User: The target is a response regulator from an unclassified Devosia, possibly just one domain of it, and the binder is a nanobody.

Target sequence: MAAPNKRILVVEDEFMIAMHIEDTLGQLGHQVCLAADVGEARTYLDAGGIDLAIVDYHLQGSTTCGLVQRLNDLKVPFIVCSGTAGLEELGEAFQNSRFLAKPFTTDGLLAAVENAAANSH

Starting nanobody: QVQLVESGGGLVQAGGSLRLSCAASRSLSRRYIMGWYRQAPGKQRELVADIYSNGNTIYADSVKGRFTIARDNAKNTAYLQMNSLKPEDTAVYYCNAREWGGGRRGLWGQGTQVTVSS

Predicted structure:
């Protein structure tokens, strides 16, 4: 049960992956804010109106731990994407996070977004 | 390399309109995001609007419905149409162009003053 017109922050530094996510979610009526780094992501969060975030675990050689802590403080639901094998290899800040393994299918992405948007915080 | 030249700022009465322009000195690849930011005295620089190469636009909540960002790739120019201006819109407006995955500072214009009198 999707609520169209969600404002979704997507934090991903690989251009083609970010564009694919934006195209997929945009076709469903969501507004997608694309950020290639933590600074851009914080700028969108500060501007307001973010309903859900999809955050890559690693950006440009660093982890997104600080950003995830900010999302928790703001009570913004989020999904962590990672090519790392599993959640247990992620830092403690991520242990209760929703997880989406890379590579993911379109259906996998959509299911994760629907779950995060509908039932969970 | 690439330089950004801003124009269109000035003094305007509340309720009025202004159009800002930002011309890039060279064509920008589809990996660049262009945007407008503003900084009022004593405040942090904040996002006003971003526009992606695919035409996707993002607005700060404070300007949504009043401001429109557009991009003319043939002229290497971004525009910010500002309607229904309020005194709280008074700030220096900066054009920004940043490359996807560059992860840092991007390119900034020198800023153009917008002053909205009550």
């Amino acid at each position: 049960m999707a609520a169209p017109n969600k404002r979704i922050l997507v934090v991903e530094d690989e251009f083609m992956i970010a564009m694919h996510i934006e195209d997929t979610l945009g076709q469903l009526g969501h507004q997608v804010c694309l950020a290639a780094d933590v600074g851009e992501a914080r700028t969108y969060l500060d501007a307001g109106g973010i309903d859900l975030a999809i955050v890559d675990y690693h950006l440009q050689g660093s982890t997104t731990c600080g950003l995830v802590q900010r999302l928790n403080d703001l009570k913004v639901p989020f999904i962590v994407c990672s090519g790392t094998a599993g959640l247990e290899e992620l830092g403690e800040a991520f242990q209760n996070s929703r997880f989406l393994a890379k590579p993911f299918t379109t259906d996998g992405l959509l299911a994760a977004v629907e779950n995060a948007a509908a039932n969970s915080h | 390399q690439v330089q950004l030249v801003e124009s269109g700022g000035g003094l305007v009465q509340a309720g009025g309109s202004l159009r800002l322009s930002c011309a890039a000195s060279r064509s920008l690849s589809r990996r660049y995001i262009m945007g407008w930011y503003r900084q009022a005295p004593g405040k942090q620089r904040e996002l006003v609007a971003d526009i992606y190469s695919n035409g996707n636009t993002i607005y700060a909540d404070s300007v949504k419905g009043r401001f429109t960002i557009a991009r003319d790739n043939a002229k290497n120019t971004a525009y910010l149409q500002m309607n229904s201006l309020k005194p709280e819109d008074t700030a220096v407006y900066y054009c920004n162009a940043r490359e996807w995955g560059g992860g840092r500072r991007g390119l900034w214009g020198q800023g153009t003053q917008v002053t909205v009198s009550s």

How does the starting design sit on the target?

Advisor: The prediction finds no placement for it that can be trusted. All structures and effects discussed here are computed by a structure prediction model, not measured. Residues are numbered sequentially along each chain, without an antibody numbering scheme, and edits always refer to the binder.

User: What does I58H in CDR2 do?

Advisor: It is expected to reduce affinity. Neither version docks convincingly, so the contacts cannot say why histidine fares worse. The starting design stays.

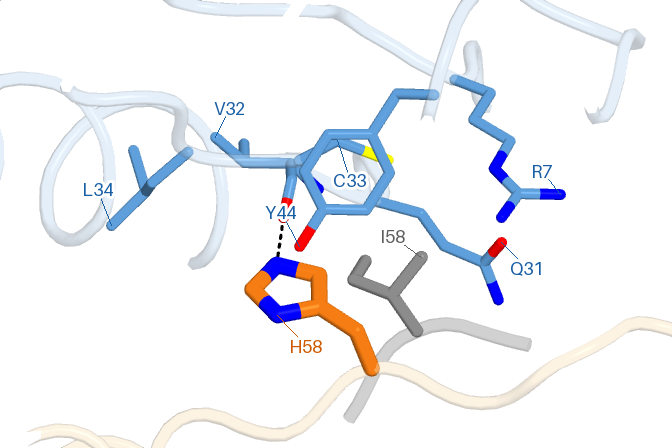
I58H near target C33 and Y44, with the old side chain gray, the new one orange and target residues blue. The close-ups each come from a single predicted structure, whose polar contacts are dashed; the text goes by what most predictions agree on, which may be fewer bonds.

User: How about N54V in CDR2 with G101T in CDR3?

Advisor: Expected affinity falls, and the pair is dropped. Both edits add branched side chains, but with the placement still uncertain, no contact explains the loss.

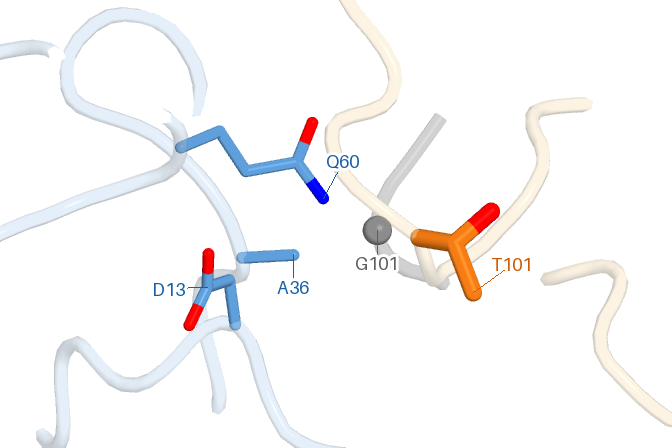
G101T with target D13, A36 and Q60.

User: And G103L in CDR3?

Advisor: It is expected to leave affinity about unchanged. The binder remains poorly placed with leucine too, so the starting design is still the best design so far.

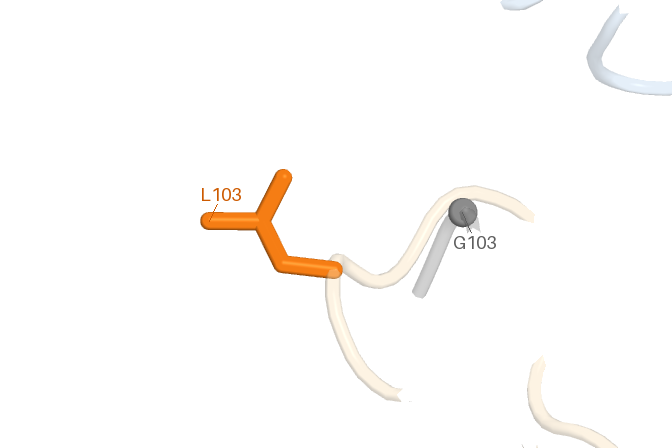
G103L, with the old binder laid onto the new pose and no target residue close enough to draw.

User: What if a candidate combines N54S and Y59D in CDR2?

Advisor: That is expected to enhance affinity, and both edits carry forward. The binder now has a credible pose. Its D59 forms a salt bridge and a backbone hydrogen bond with target R7, on a strand, while its S54 only grazes target E22, on a helix. Pairing an acid with arginine could help anchor the loop, though neither edit is tested alone.

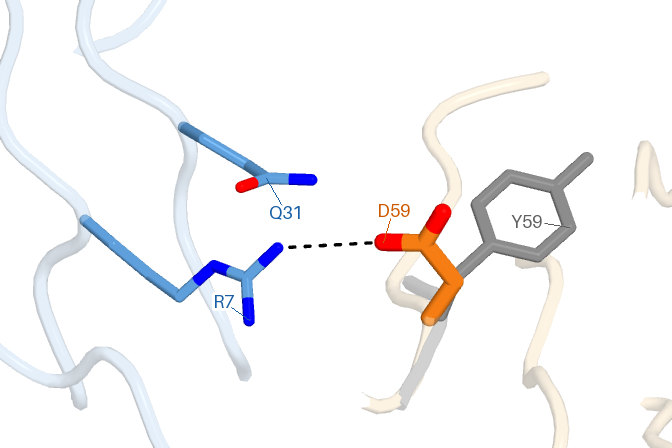
Y59D with target R7 and Q31.

User: What happens with I58V on top of those?

Advisor: Affinity is expected to rise again, making this the best design so far. Isoleucine lies against target Q31, C33 and Y44; valine keeps C33 and Y44, and binder R30 in CDR1 gains contact with target F15. Valine is one carbon smaller but still nonpolar, which may let the binder settle more snugly.

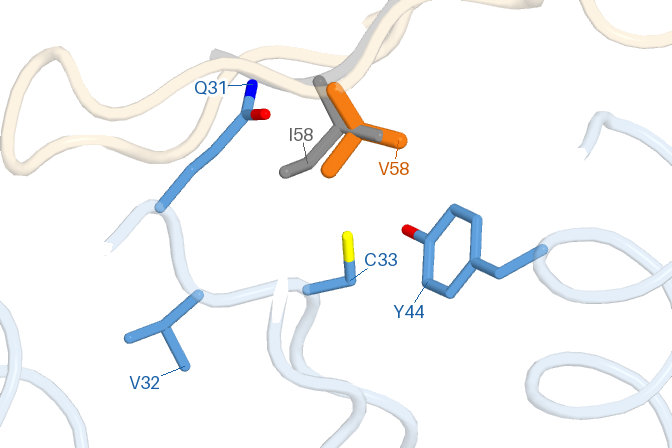
I58V with target Q31, C33 and Y44.

User: What about D50E with N56F, both in CDR2?

Advisor: A large reduction in affinity is expected, so neither is kept. Binder D50 rests against target Y44 and hydrogen-bonds to it, while binder N56 bonds to target E22 and the V32 backbone. After the edits, no reliable pose remains. Glutamate may reach too far, and phenylalanine cannot make asparagine's bonds, but their effects cannot be separated.

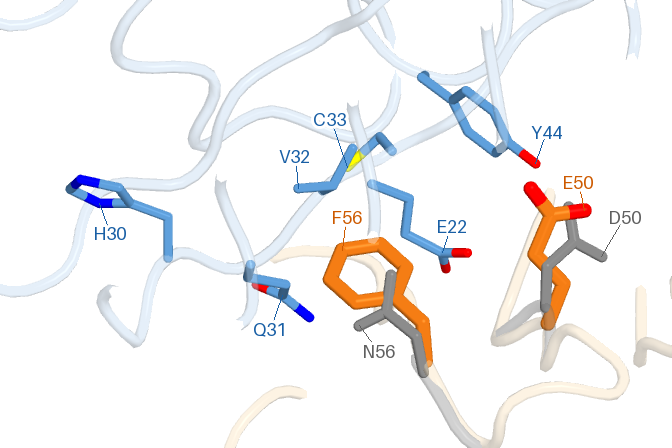
N56F and D50E laid onto the earlier design's pose, near target E22, V32 and Y44.

User: How does R30Q in CDR1 fare with Y52R in CDR2?

Advisor: The pair is expected to reduce affinity and is set aside. Q30 loses arginine's contact with target F15. R52 still touches target L34 and gains a salt bridge with E22, but gives up tyrosine's hydrogen bonds to the L34 backbone and Y44. Binder S54 also loses a bond to target E22, and binder N56 its bond to the V32 backbone. The new charge pair apparently cannot offset all this.

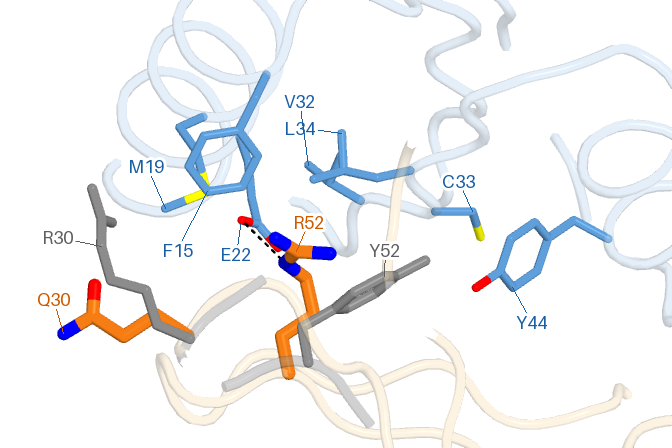
Y52R and R30Q with target F15, E22, L34 and Y44.

User: And N56D together with R104S in CDR3?

Advisor: Expected affinity drops sharply, and the candidate is discarded. Its placement becomes uncertain. Binder R104 only brushes target D37, whereas N56 bonds to target E22 and V32. Aspartate would replace a hydrogen-bond donor with a negative charge beside E22, a plausible cause, although R104S may contribute.

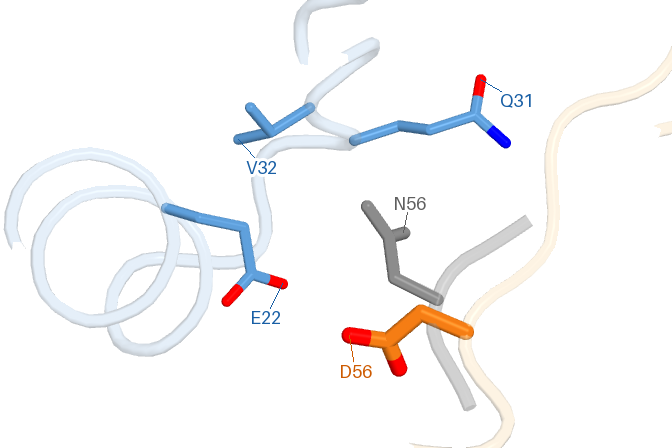
N56D with target E22, Q31 and V32.

User: What does V58S do?

Advisor: It is expected to reduce affinity greatly, so valine stays. Serine hydrogen-bonds to target R7 but abandons C33 and Y44. Binder R30 also stops lying against target F15, and binder D50 against Y44. A small polar group seems a poor substitute for nonpolar contact here.

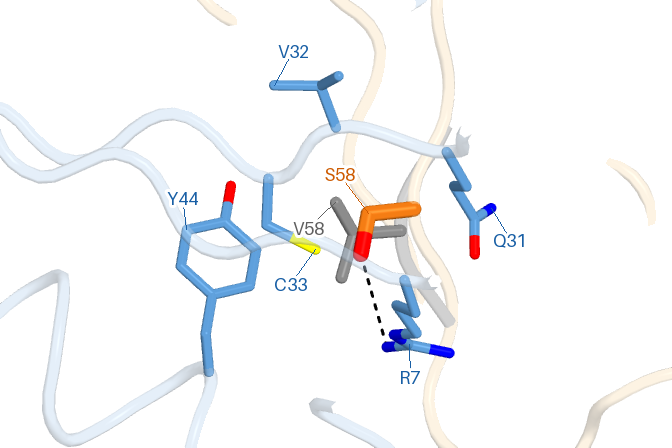
V58S with target R7, C33 and Y44.

User: What about D50Y and T57P in CDR2?

Advisor: This candidate is expected to lose much affinity and is not kept. Binder D50 bonds to target Y44, and the T57 backbone to target Q31, but the edited binder has no dependable pose. Tyrosine may crowd Y44, while proline restricts the backbone and lacks its amide hydrogen. Either could be responsible.

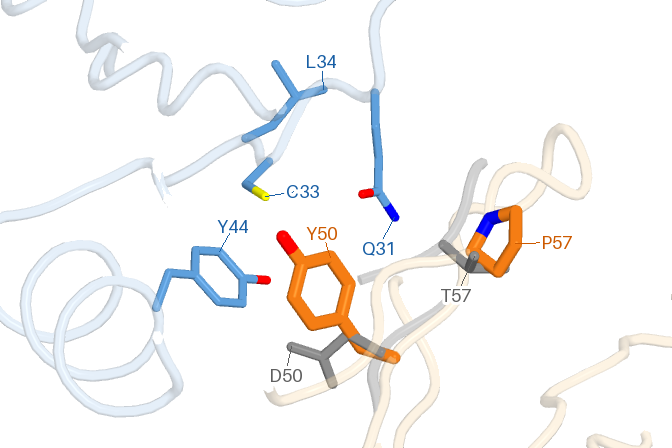
D50Y and T57P laid onto the earlier design's pose, near target Q31 and Y44.

User: How does Y52L do by itself?

Advisor: A steep reduction in affinity is expected, so tyrosine stays. Leucine lies against target E22 and L34, but the hydrogen bonds to the L34 backbone and Y44 disappear. This single edit suggests that nonpolar bulk alone is insufficient at binder position 52.

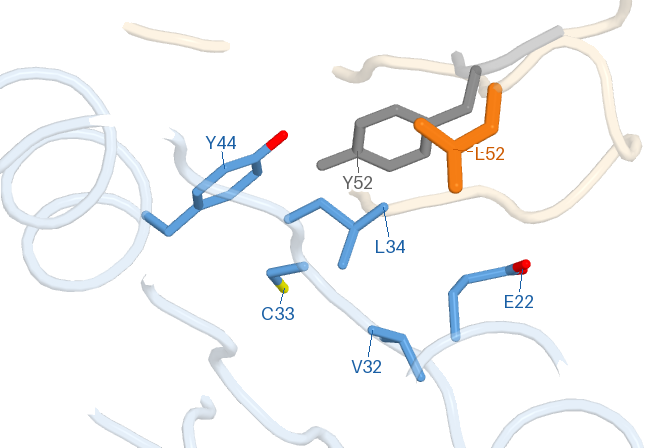
Y52L with target E22, L34 and Y44.

User: And D59E with G103V?

Advisor: They are expected to reduce affinity, and neither carries forward. E59 retains the backbone bond to target R7 and adds a hydrogen bond to Q31, but loses the R7 salt bridge. V103 loses glycine's faint contact with target D37, and binder R30 leaves target F15. The longer acid may position its charge less well, though the edits are not separated.

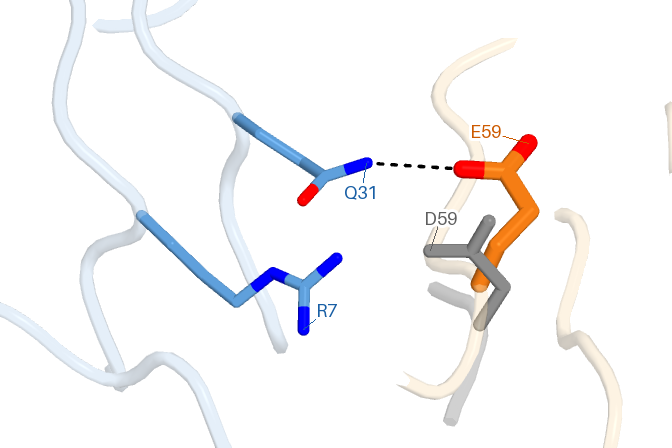
D59E with target R7 and Q31.

User: What comes of R31K in CDR1 with S54V?

Advisor: Affinity is expected to fall a long way, so both are dropped. Lysine touches target F15 as arginine does. Valine cannot make serine's hydrogen bond to target E22 and only skims M19. Binder N56 loses its E22 bond too, and binder R30 its F15 contact. Losing the polar partners of E22 may matter, but lysine could share the blame.

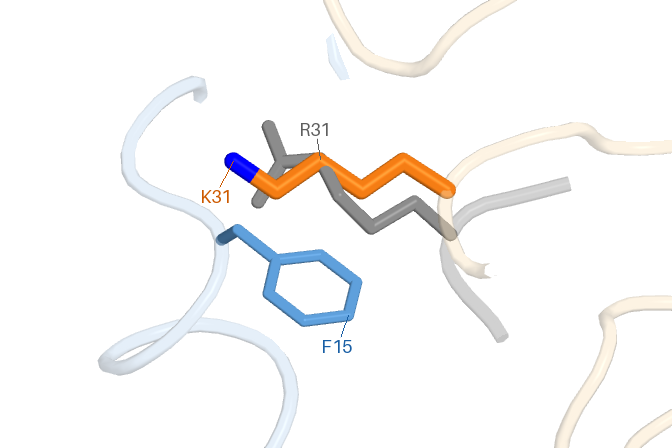
R31K with target F15.

User: What about S54G with G101D?

Advisor: They are expected to reduce affinity severely and are not adopted. The binder no longer docks convincingly. G54 lacks the hydroxyl that bonds to target E22, while D101 adds charge where glycine just reaches target A36, on a surface rich in acids. Both are possible causes.

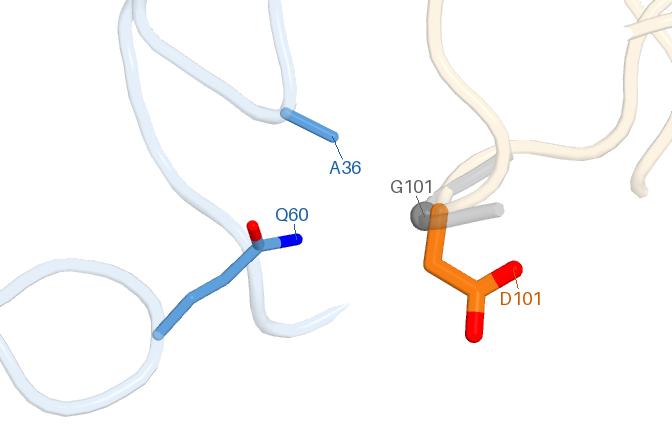
G101D with target A36 and Q60.

User: What does W100R in CDR3 do?

Advisor: Expected affinity plunges, and tryptophan stays. Its rings cover target F15, A18, L34, A35 and A36, whereas arginine leaves the placement uncertain. This largely nonpolar patch probably suits an aromatic ring better than a flexible, charged chain.

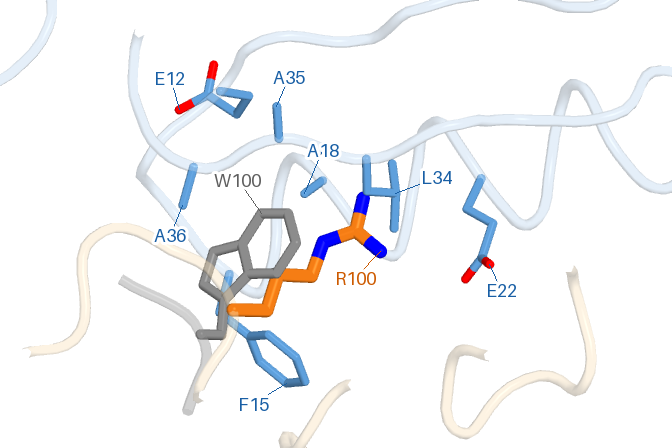
W100R laid onto the earlier design's pose, near target F15, A18, L34 and A36.

User: And W100Y with R104H?

Advisor: This candidate is expected to enhance affinity and becomes the best design so far, with both edits kept. Tyrosine covers the same patch as tryptophan and adds hydrogen bonds to the backbone of target E12 and A35. H104 makes no lasting contact, where arginine grazes target D37. The new bonds offer a likely explanation, but the gain belongs to the pair.

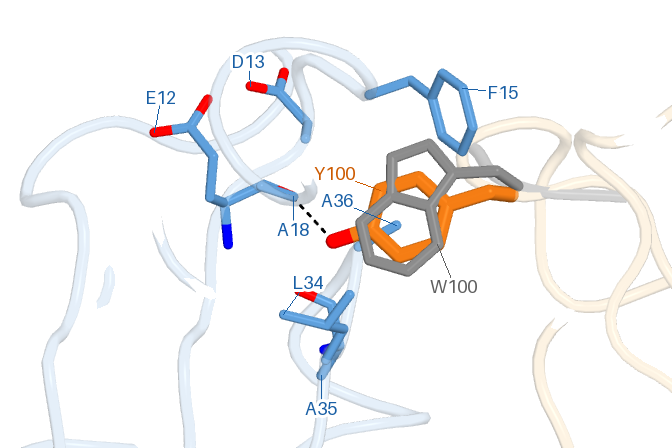
W100Y with target E12, F15, L34 and A35.

User: How do Y52W and G103A fare?

Advisor: A reduction in affinity is expected, so neither stays. Tryptophan lies against target C33, L34 and Y44 and keeps the L34 backbone bond, but loses the hydrogen bond to Y44. A103 no longer reaches target D37. The backbone bond of binder T57 switches from target Q31 to R7, while binder D59 loses its backbone bond to R7 and binder D61 its salt bridge there. The larger ring may shift the loop, though alanine's part is unknown.

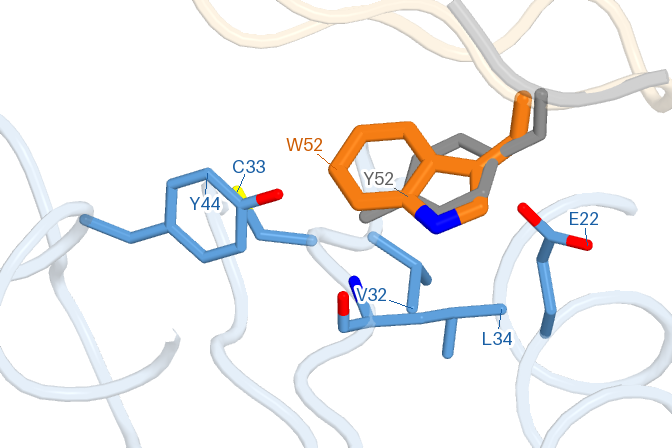
Y52W with target C33, L34 and Y44.

User: What about V58T with Y100W?

Advisor: Together they are expected to reduce affinity greatly, and both are rejected. No trustworthy pose survives. Threonine has valine's shape but brings a hydroxyl to the contact with target C33 and Y44, while tryptophan lacks tyrosine's bonds to the target E12 and A35 backbone. Earlier designs dock with W100, which casts suspicion on threonine without isolating it.

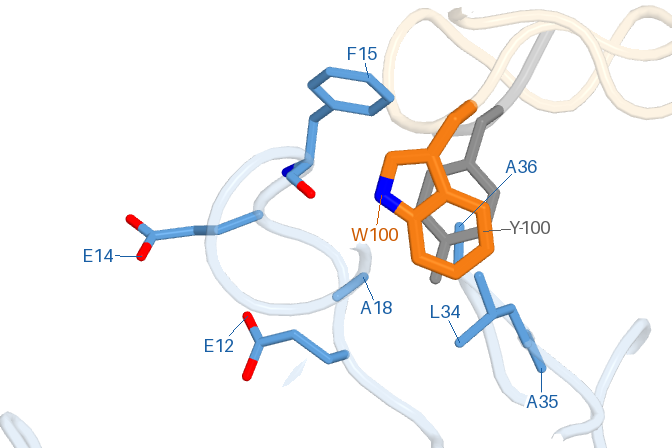
Y100W with target E12, F15, L34 and A35.

User: And N56R with Y100F?

Advisor: Expected affinity goes down, so the best design so far stands. R56 forms salt bridges with target E22 and D23 and touches G26, but loses asparagine's bond to the V32 backbone, which binder Y52 picks up. F100 covers tyrosine's patch plus target D13, without the backbone bonds to E12 and A35. Binder S54 also loses its bond to target E22, and framework L47 its contact with target T43. The added salt bridges seem not to repay these losses.

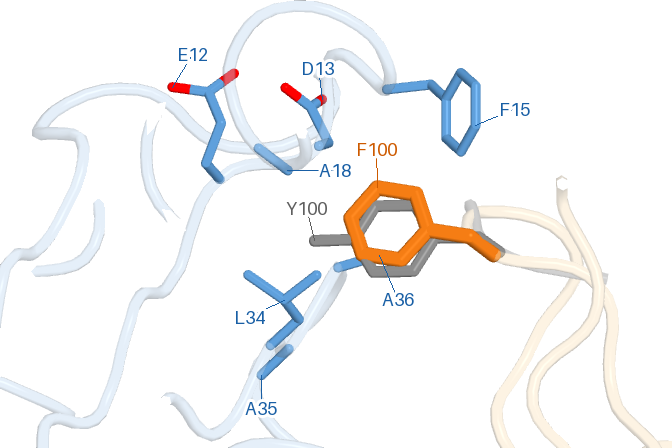
Y100F with target E12, D13, F15 and A35.

User: Which design is best overall?

Advisor: The one carrying N54S, I58V, Y59D, W100Y and R104H. Its expected affinity is far above the start's, with moderate confidence in the predicted interface.

Final sequence: QVQLVESGGGLVQAGGSLRLSCAASRSLSRRYIMGWYRQAPGKQRELVADIYSSGNTVDADSVKGRFTIARDNAKNTAYLQMNSLKPEDTAVYYCNAREYGGGHRGLWGQGTQVTVSS

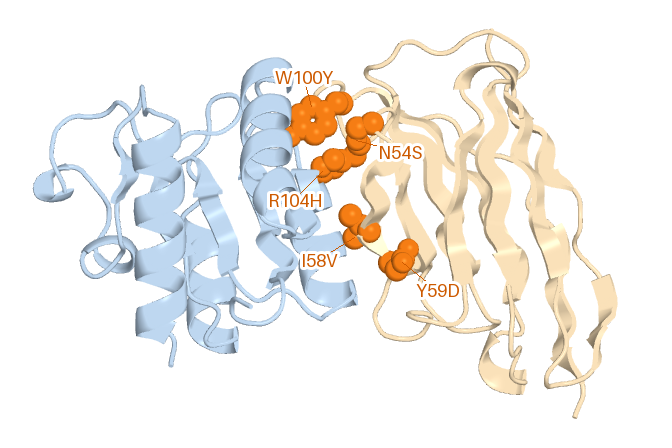
The final complex, with the target pale blue, the binder pale orange and side chains that differ from the start as orange spheres.

User: What does this target want from a binder?

Advisor: The predictions favor CDR2 lying along the target's Q31 to L34 strand, with CDR3 covering the neighboring nonpolar patch. At binder position 52 they favor tyrosine, bonding to the target's L34 backbone and Y44. At 58 they favor a compact nonpolar valine against target C33 and Y44. At 100 they favor an aromatic ring over target F15, A18 and L34 to A36, with tyrosine also reaching the backbone.

Short polar side chains appear to suit the surrounding positions: binder S54 and N56 at target E22, D50 at target Y44, and D59 near target R7, although the evidence comes from paired edits. In the final model, the backbones of binder T57 and D59 bond to target Q31 and R7, and framework D61 supplies the R7 salt bridge. Binder R98 pairs with target E40, R30 and R31 rest on target F15, and L47 on target T43 and Y44.

The predictions disfavor polar side chains at binder position 58, leucine at 52 and arginine at 100. More tentatively, they argue against enlarging D50, putting proline at 57, placing an acid beside target E22, or trading the existing hydrogen bonds for new salt bridges.